Side-chain swaps in an antibody Fv against a bacterial nucleotide modification associated domain

Target sequence: MTFEMVLKQMQAVHEAKNADYGNSFELAADLLGRPVVEVLLSRMIDKVSRAANLVRSGQAAVADESLADTLLDLANYSVLAMLALRDRGAVEYSR

Starting heavy-chain and light-chain sequences: VH: EVQLVESGGGLIQPGGSLRLSCVVSGFTISKYSMSWIRQAPGKGLEWVSVIRPKGSTYYADSVKGRFTISRDSSQNTLYLQMNSLRAEDTAVYYCARLLKGEGAWGQGTLVTVSS VL: DIQMTQSPSPLSASVGDRVTITCQASQDIKGELNWYQQKPGKAPKLLIHDKFLLAAGVPSRFSGSGSGTDFTFTISSLQPEDIATYYCQQDDSYPYTFGGGTKVEIK

A model of the two together, with the target as the first chain:
């Protein structure tokens, strides 16, 4: 498994999950009266919590498959959060 | 386009066996988790089983030990072997890819377990 | 196993009404919750996945929210084509489990 293969998996999951990602989080943000970035961070906290439980809980092979799925979701939400920040102003990656 | 077609349902007596098939087109089934879900007449949905891309299988407690999920990648076909059938197994059985963002379901096949 | 409890069931509303369905999990599912729509004689259709996300082609009048064990599905303005049974479903852990369903009817 290479870094590039993981990036391809992230893209495949993003495309399969619908071009309406931004609309879904905008709707949730409007309903909650909160910035889109905060809605995304809240969901990312859920994914971290799930990943931690999976590491603690199970047989390695089963936990590893579910953990990988959770980490892919977390990674894609991080990208969406970066896009939300870019829409509010440019953010350069810190070295 | 994605199409899932179940077959193999029918009337069987308690204790009998059936094998359900789901022929898939539009994607390669070995690349995705593939599930069986059932719905008793007039009742809600019950997840039955999954086979994951690497071949791991999981079952609902109600069917564990009696049902076996499998696949044939060369025919792009998912199977459910159902043994020791009981009246409470009576349901429409759906084949599905429960991919987040896209759910793809067949139209179902009816299994009736009755004397 | 994680039990999923839906309410109300059934639910009657008028066209244009805001409809709210709740779903409670027997334990924290970390937002791993989906909503399905099922019309009579048809397979279920995914509307919302991952708590908030609309599936492809699903109108924006549908939304989801919640946290921990308590989740809400909302139709902001009920349309005649929204008459169906709605199911919540957790995919945090096997076995995946569904709520008992909420049948939405027009008054």
């Amino acid at each position: 498994m290479t870094f590039e293969m993981v990036l391809k998996q992230m893209q495949a999951v993003h495309e399969a999950k619908n071009a309406d990602y931004g609309n879904s989080f905008e709707l949730a943000a409007d309903l909650l009266g909160r910035p889109v970035v905060e809605v995304l961070l809240s969901r990312m906290i859920d994914k971290v919590s799930r990943a931690a439980n999976l590491v603690r809980s199970g047989q390695a092979a089963v936990a590893d498959e579910s953990l990988a799925d959770t980490l892919l979701d977390l990674a894609n939400y991080s990208v969406l959060a970066m896009l939300a920040l870019r829409d509010r102003g440019a953010v350069e990656y810190s070295r | 386009e994605v199409q899932l077609v179940e077959s193999g349902g029918g009337l069987i007596q308690p204790g009998g066996s059936l094998r359900l098939s789901c022929v898939v087109s539009g994607f390669t089934i070995s690349k995705y988790s593939m599930s069986w879900i059932r719905q008793a007449p007039g009742k809600g949905l019950e997840w039955v089983s999954v086979i994951r891309p690497k071949g791991s299988t999981y079952y609902a407690d109600s069917v564990k030990g009696r049902f076996t999920i499998s696949r044939d990648s060369s025919q792009n076909t998912l199977y459910l072997q159902m043994n020791s059938l009981r009246a409470e197994d009576t349901a429409v059985y759906y084949c599905a890819r429960l991919l987040k963002g896209e759910g793809a379901w067949g139209q179902g096949t009816l299994v009736t377990v009755s004397s | 196993d994680i039990q999923m409890t839906q309410s109300p069931s059934p639910l009657s509303a008028s066209v244009g009404d805001r409809v709210t369905i709740t779903c409670q999990a027997s334990q924290d599912i970390k937002g791993e919750l989906n909503w399905y729509q099922q019309k009579p004689g048809k397979a279920p259709k995914l509307l919302i996945h991952d708590k908030f996300l609309l599936a492809a082609g699903v109108p924006s009048r549908f939304s989801g929210s919640g946290s921990g064990t308590d989740f809400t599905f909302t139709i902001s303005s009920l349309q005649p084509e929204d008459i169906a049974t709605y199911y919540c479903q957790q995919d945090d852990s096997y076995p995946y489990t569904f709520g008992g369903g909420t049948k939405v009817e027009i008054k």

The site is mostly helical. It includes target K17 and the N18 to D20 loop, a hydrophobic patch around Y21, F25 and V39, basic R43, K47 and R50, and V62 and E65. Numbering runs sequentially along each chain, not by an antibody scheme. All structures and outcomes here are predicted, not measured. Each mutant is compared with the parent sequence, the best design so far.

The first mutant swaps Y to F at heavy-chain 58, which packs on target V62, and L to E at light-chain 53, which packs on target Y21 and F25. It is predicted to underperform the parent sequence badly, and no reliable pose emerges. Placing a charge against aromatic rings is the likelier cost.

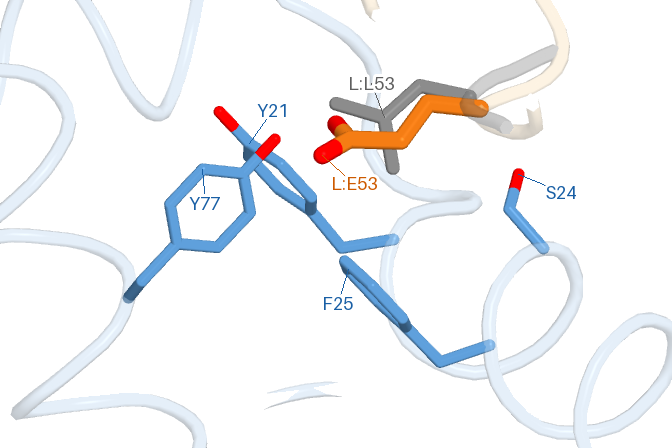
Light-chain L to E at 53, overlaid on the parent pose near target Y21 and F25, with the old side chain gray, the new orange and target residues blue. Dashes in these pictures mark polar contacts in a single prediction; some don't hold up in repeat predictions, and the text doesn't count them.

Next come P to K at heavy-chain 53, which has no steady contact, and K to Y at light-chain 30, which packs on target S49, R50 and N53. This variant is predicted to bind better and becomes the parent sequence. Heavy-chain K53 stays uninvolved, while light-chain Y30 keeps the lysine's contacts, including a backbone hydrogen bond to target R43. Removing a positive charge beside target R50 may help, though contacts also shift elsewhere.

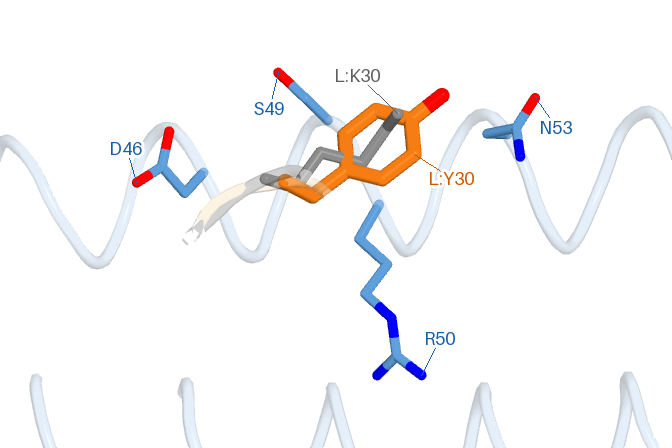
Light-chain K to Y at 30, beside target S49, R50 and N53.

Heavy-chain 101, which grazes target K17, goes from G to S, and light-chain 30, against target S49, R50 and N53, from Y to F. Predicted binding is about the same, so the parent stays. Heavy-chain S101 makes no steady contact and light-chain F30 keeps the tyrosine's, suggesting the hydroxyl is dispensable.

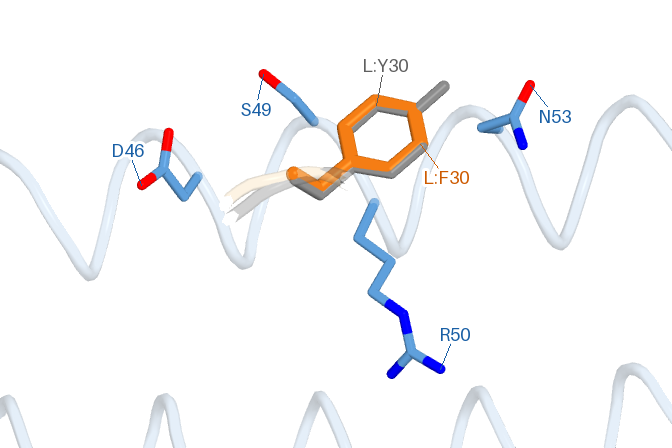
Light-chain Y to F at 30, beside target S49, R50 and N53.

The heavy chain takes G to I at 101 and E to K at 102, which brush target K17 and A16 respectively. The light chain takes Y to D at 30 and D to Y at 92, both touching target R50, the latter through a salt bridge. The modelled complex appears weaker, and the parent stays. Light-chain D30 and Y92 both hydrogen-bond to target N53, and heavy-chain K102 packs on target A16 and K17. These gains may not repay the lost ring and salt bridge.

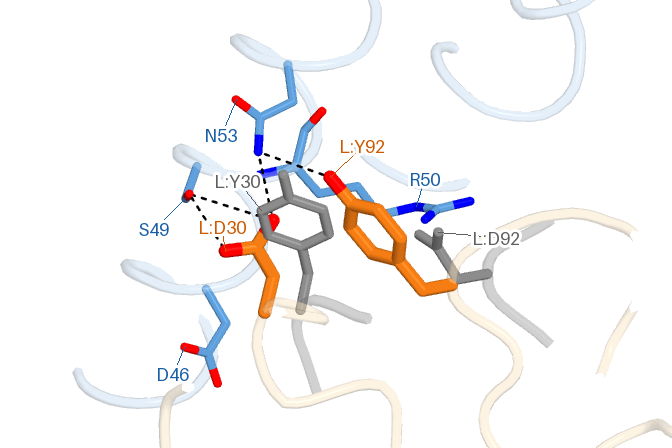
Light-chain Y to D at 30 and D to Y at 92, near target S49, R50 and N53.

Another mutant pairs Y to R at heavy-chain 58, which touches target V62 and E65, with Y to D at light-chain 30, beside target R50. It is predicted to bind far more loosely and has no dependable pose. Both new charges look complementary, but perhaps neither replaces a ring's packing.

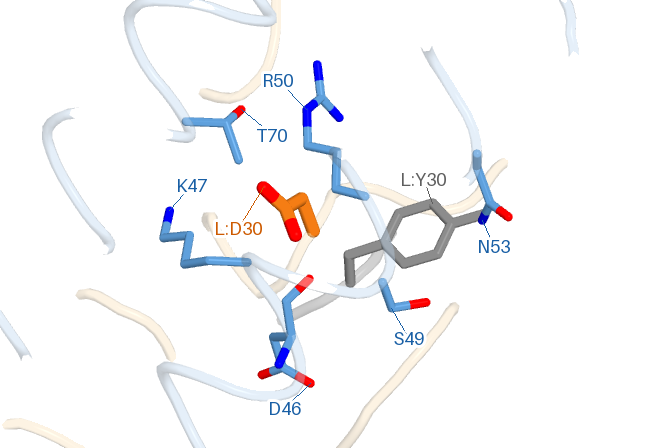
Light-chain Y to D at 30, near target D46, S49, R50 and N53.

Heavy-chain 99, packed on target A16, changes from L to E, and light-chain 56, without a steady partner, from A to F. The swaps leave predicted binding essentially unchanged and are not kept. Neither new residue holds a contact, so the packing on target A16 seems to matter little.

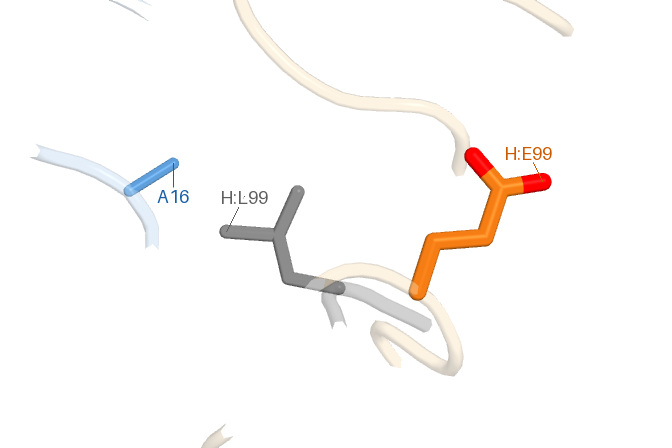
Heavy-chain L to E at 99, near target A16.

The following swaps are all light-chain: Y to R at 30, F to T at 52, L to V at 54 and A to V at 56. Y30 lies on target R50, F52 covers target F25, A28, V39 and R43, L54 skims target S24 and L27, and A56 is free. The mutant falls far short of the parent in prediction, with no trustworthy pose. Repulsion from target R50 and an uncovered hydrophobic patch are both plausible causes.

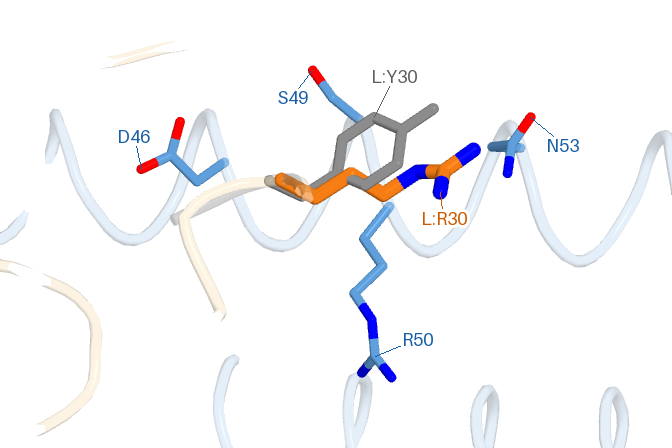
Light-chain Y to R at 30, overlaid on the parent pose near target R50 and N53.

Now the heavy chain carries Y to R at 58, against target V62 and E65, and G to I at 101, near target K17. The light chain carries Y to D at 30 and D to E at 92, both against target R50. This variant is predicted to bind much worse and finds no settled pose. It repeats the pair at 58 and 30 that fared poorly before, so the other swaps cannot be judged.

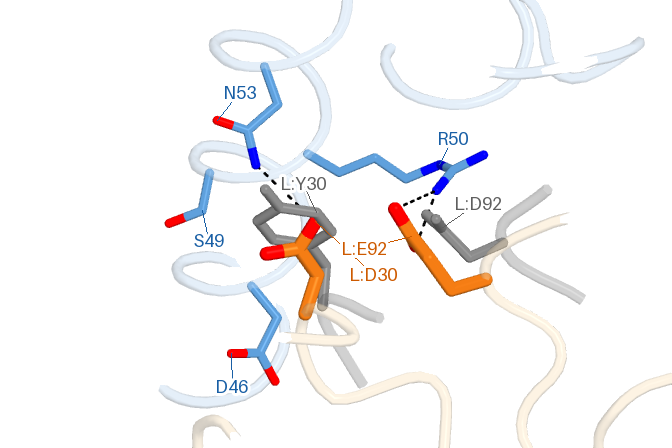
Light-chain Y to D at 30 and D to E at 92, near target R50 and N53.

The light chain next receives G to Q at 31, E to D at 32, H to W at 49 and D to Y at 50. G31 bonds to target R43 through its backbone, E32 and D50 form salt bridges with target R43 and K47, and H49 has no steady contact. The computed outcome is a steep decline, without a credible pose. Shortening one acid and removing the other probably disrupts the charge pairing.

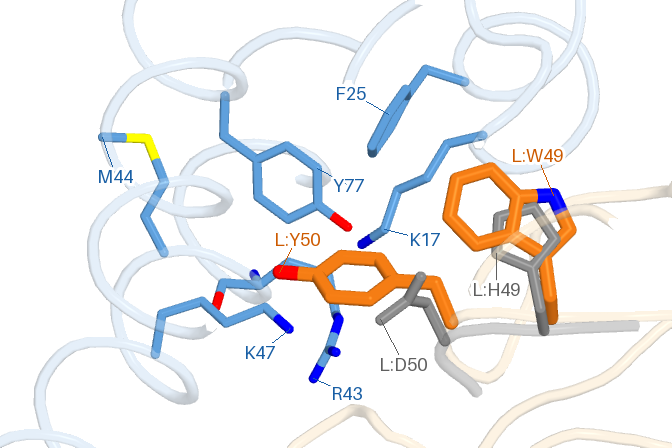
Light-chain D to Y at 50 and H to W at 49, overlaid on the parent pose near target K17, R43 and K47.

Heavy-chain swaps of Y to I at 58, K to G at 100 and G to I at 101 join light-chain D to S at 92. Heavy-chain Y58 touches target V62 and E65, while K100 and G101 meet target K17, with K100 also near target R43 and K47. Light-chain D92 pairs with target R50. The modelled complex looks much stronger, and this becomes the parent sequence.

Heavy-chain I58 still packs on target V62, G100 only brushes the surface, and I101 reaches target N18. Light-chain S92 hydrogen-bonds to target R50, and light-chain D50 regains hydrogen bonds to target R43 and Y77. Removing a lysine from basic surroundings may let the loops seat better, but no swap is isolated.

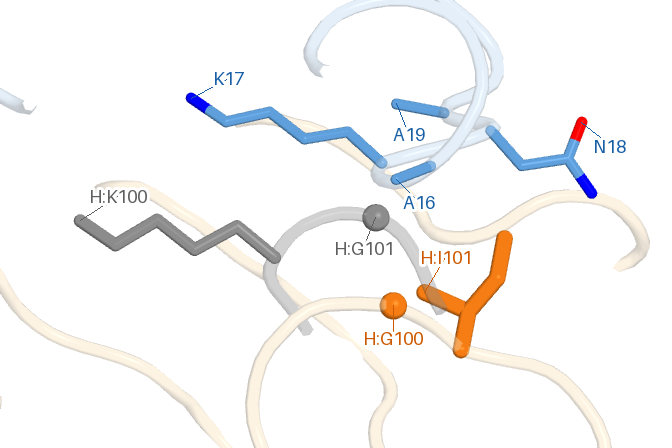
Heavy-chain K to G at 100 and G to I at 101, near target K17 and N18, with the old binder overlaid on the new pose.

Heavy-chain 52, salt-bridged to target E65, goes from R to N, and light-chain 31, backbone-bonded to target R43, from G to D. Binding is predicted to be far looser, and the pose is uncertain. Asparagine cannot keep the salt bridge, and aspartate may crowd a spot suited to glycine.

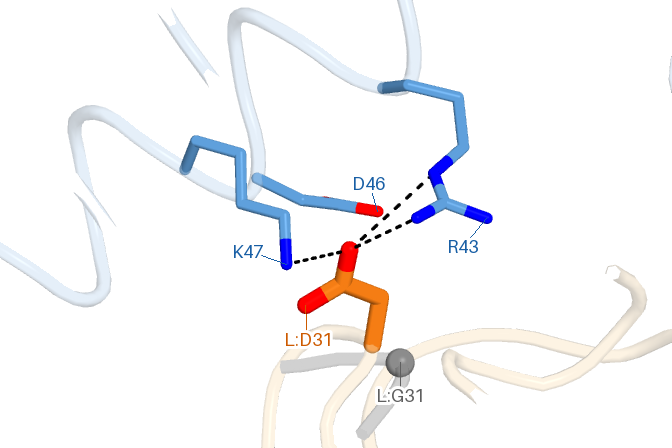
Light-chain G to D at 31, near target R43, D46 and K47.

Heavy-chain I to V at 58, on target V62, comes with light-chain D to W at 50, L to I at 53 and S to W at 92. Light-chain D50 engages target R43, K47 and Y77, L53 packs on target A19 and Y21, and S92 bonds to target R50. The swaps weaken predicted binding sharply, leaving no reliable pose. An aromatic again displaces the acid at 50, a likely but unisolated cause.

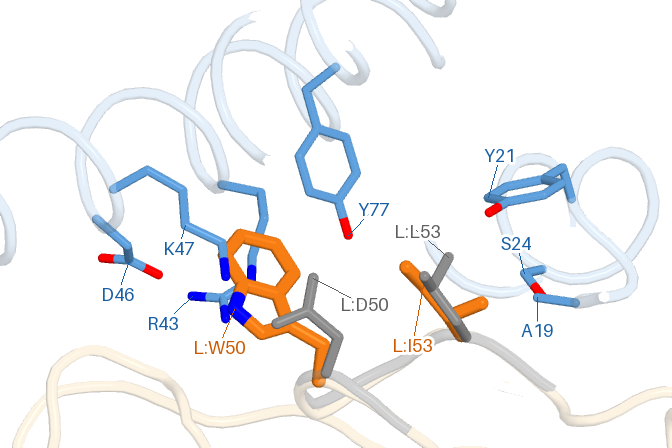
Light-chain D to W at 50 and L to I at 53, overlaid on the parent pose near target Y21, R43, K47 and Y77.

Heavy-chain K to I at 53, a position without steady contacts, accompanies light-chain Y to D at 30, F to S at 52 and S to E at 92. Light-chain Y30 and S92 touch target R50, and F52 fills the patch around target F25 and V39. The mutant trails the parent by a wide predicted margin and cannot be placed with confidence. Losing two packing rings probably outweighs any added attraction.

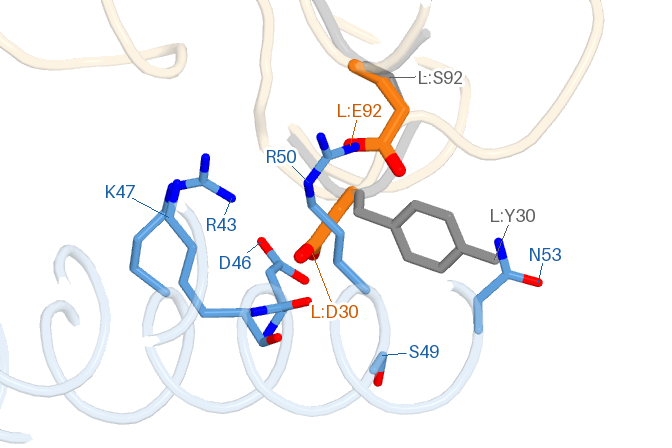
Light-chain Y to D at 30 and S to E at 92, overlaid on the parent pose near target S49, R50 and N53.

Light-chain 55, barely reaching target N18 and D20, changes from A to Q, and light-chain 92, hydrogen-bonded to target R50, from S back to D. This variant is predicted to bind better and becomes the parent sequence. Q55 hydrogen-bonds to the backbone of target K17 and N18, and D92 restores the salt bridge with target R50. Either could supply the gain.

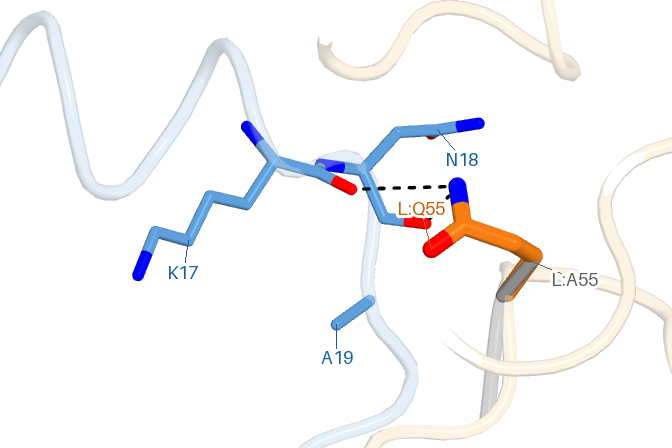
Light-chain A to Q at 55, beside target K17, N18 and A19.

The light chain then takes L to N at 53, A to T at 56, D to E at 91 and D to Q at 92. L53 packs on target A19 and Y21, A56 meets target N18, D91 grazes target R50, and D92 salt-bridges it. The computed result is a large decline. N53 gains a hydrogen bond to target Y77 but leaves target A19, T56 adds one to target N18, and E91 and Q92 both bond to target R50. The new hydrogen bonds apparently do not make up for the lost packing and charge pairing.

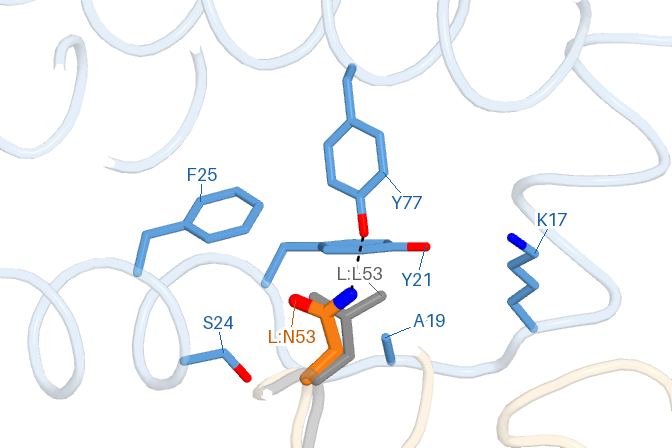
Light-chain L to N at 53, near target A19, Y21 and Y77.

The best design overall is the standing parent sequence, predicted to bind far better than the start, with a confidently modelled interface. It carries heavy-chain K53, I58, G100 and I101, and light-chain Y30 and Q55.

Final sequences: VH: EVQLVESGGGLIQPGGSLRLSCVVSGFTISKYSMSWIRQAPGKGLEWVSVIRKKGSTIYADSVKGRFTISRDSSQNTLYLQMNSLRAEDTAVYYCARLLGIEGAWGQGTLVTVSS VL: DIQMTQSPSPLSASVGDRVTITCQASQDIYGELNWYQQKPGKAPKLLIHDKFLLQAGVPSRFSGSGSGTDFTFTISSLQPEDIATYYCQQDDSYPYTFGGGTKVEIK

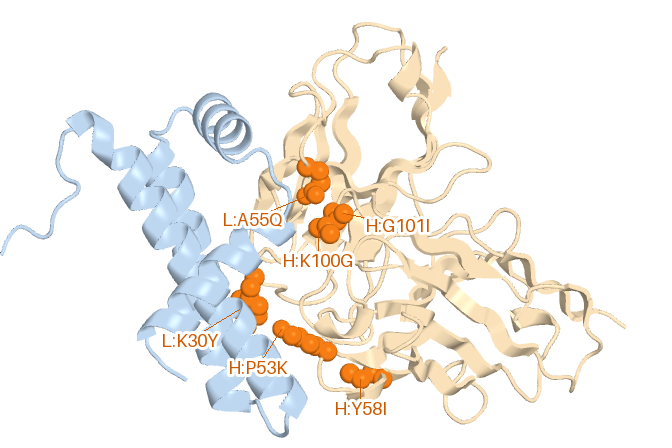
The final complex, with the target pale blue, the binder pale orange and side chains that differ from the start as orange spheres.

The predictions favor acids at light-chain 32 and 50 facing target R43 and K47, and aspartate at light-chain 92 for target R50, though serine is tolerated there. They favor hydrophobic light-chain F52 and L53 over the patch around target Y21 and F25, an aromatic at light-chain 30, and glycine at 31. Light-chain Q55 suits the backbone of target K17 and N18. On the heavy chain, they favor R52 against target E65, a side chain at 58 that packs on target V62, and glycine with isoleucine at 100 and 101.

They disfavor trading packing residues for polar ones, putting aromatics at light-chain 50, and placing positive charges beside the target's basic cluster. Every mutant combines swaps, so these preferences for single positions remain inferences.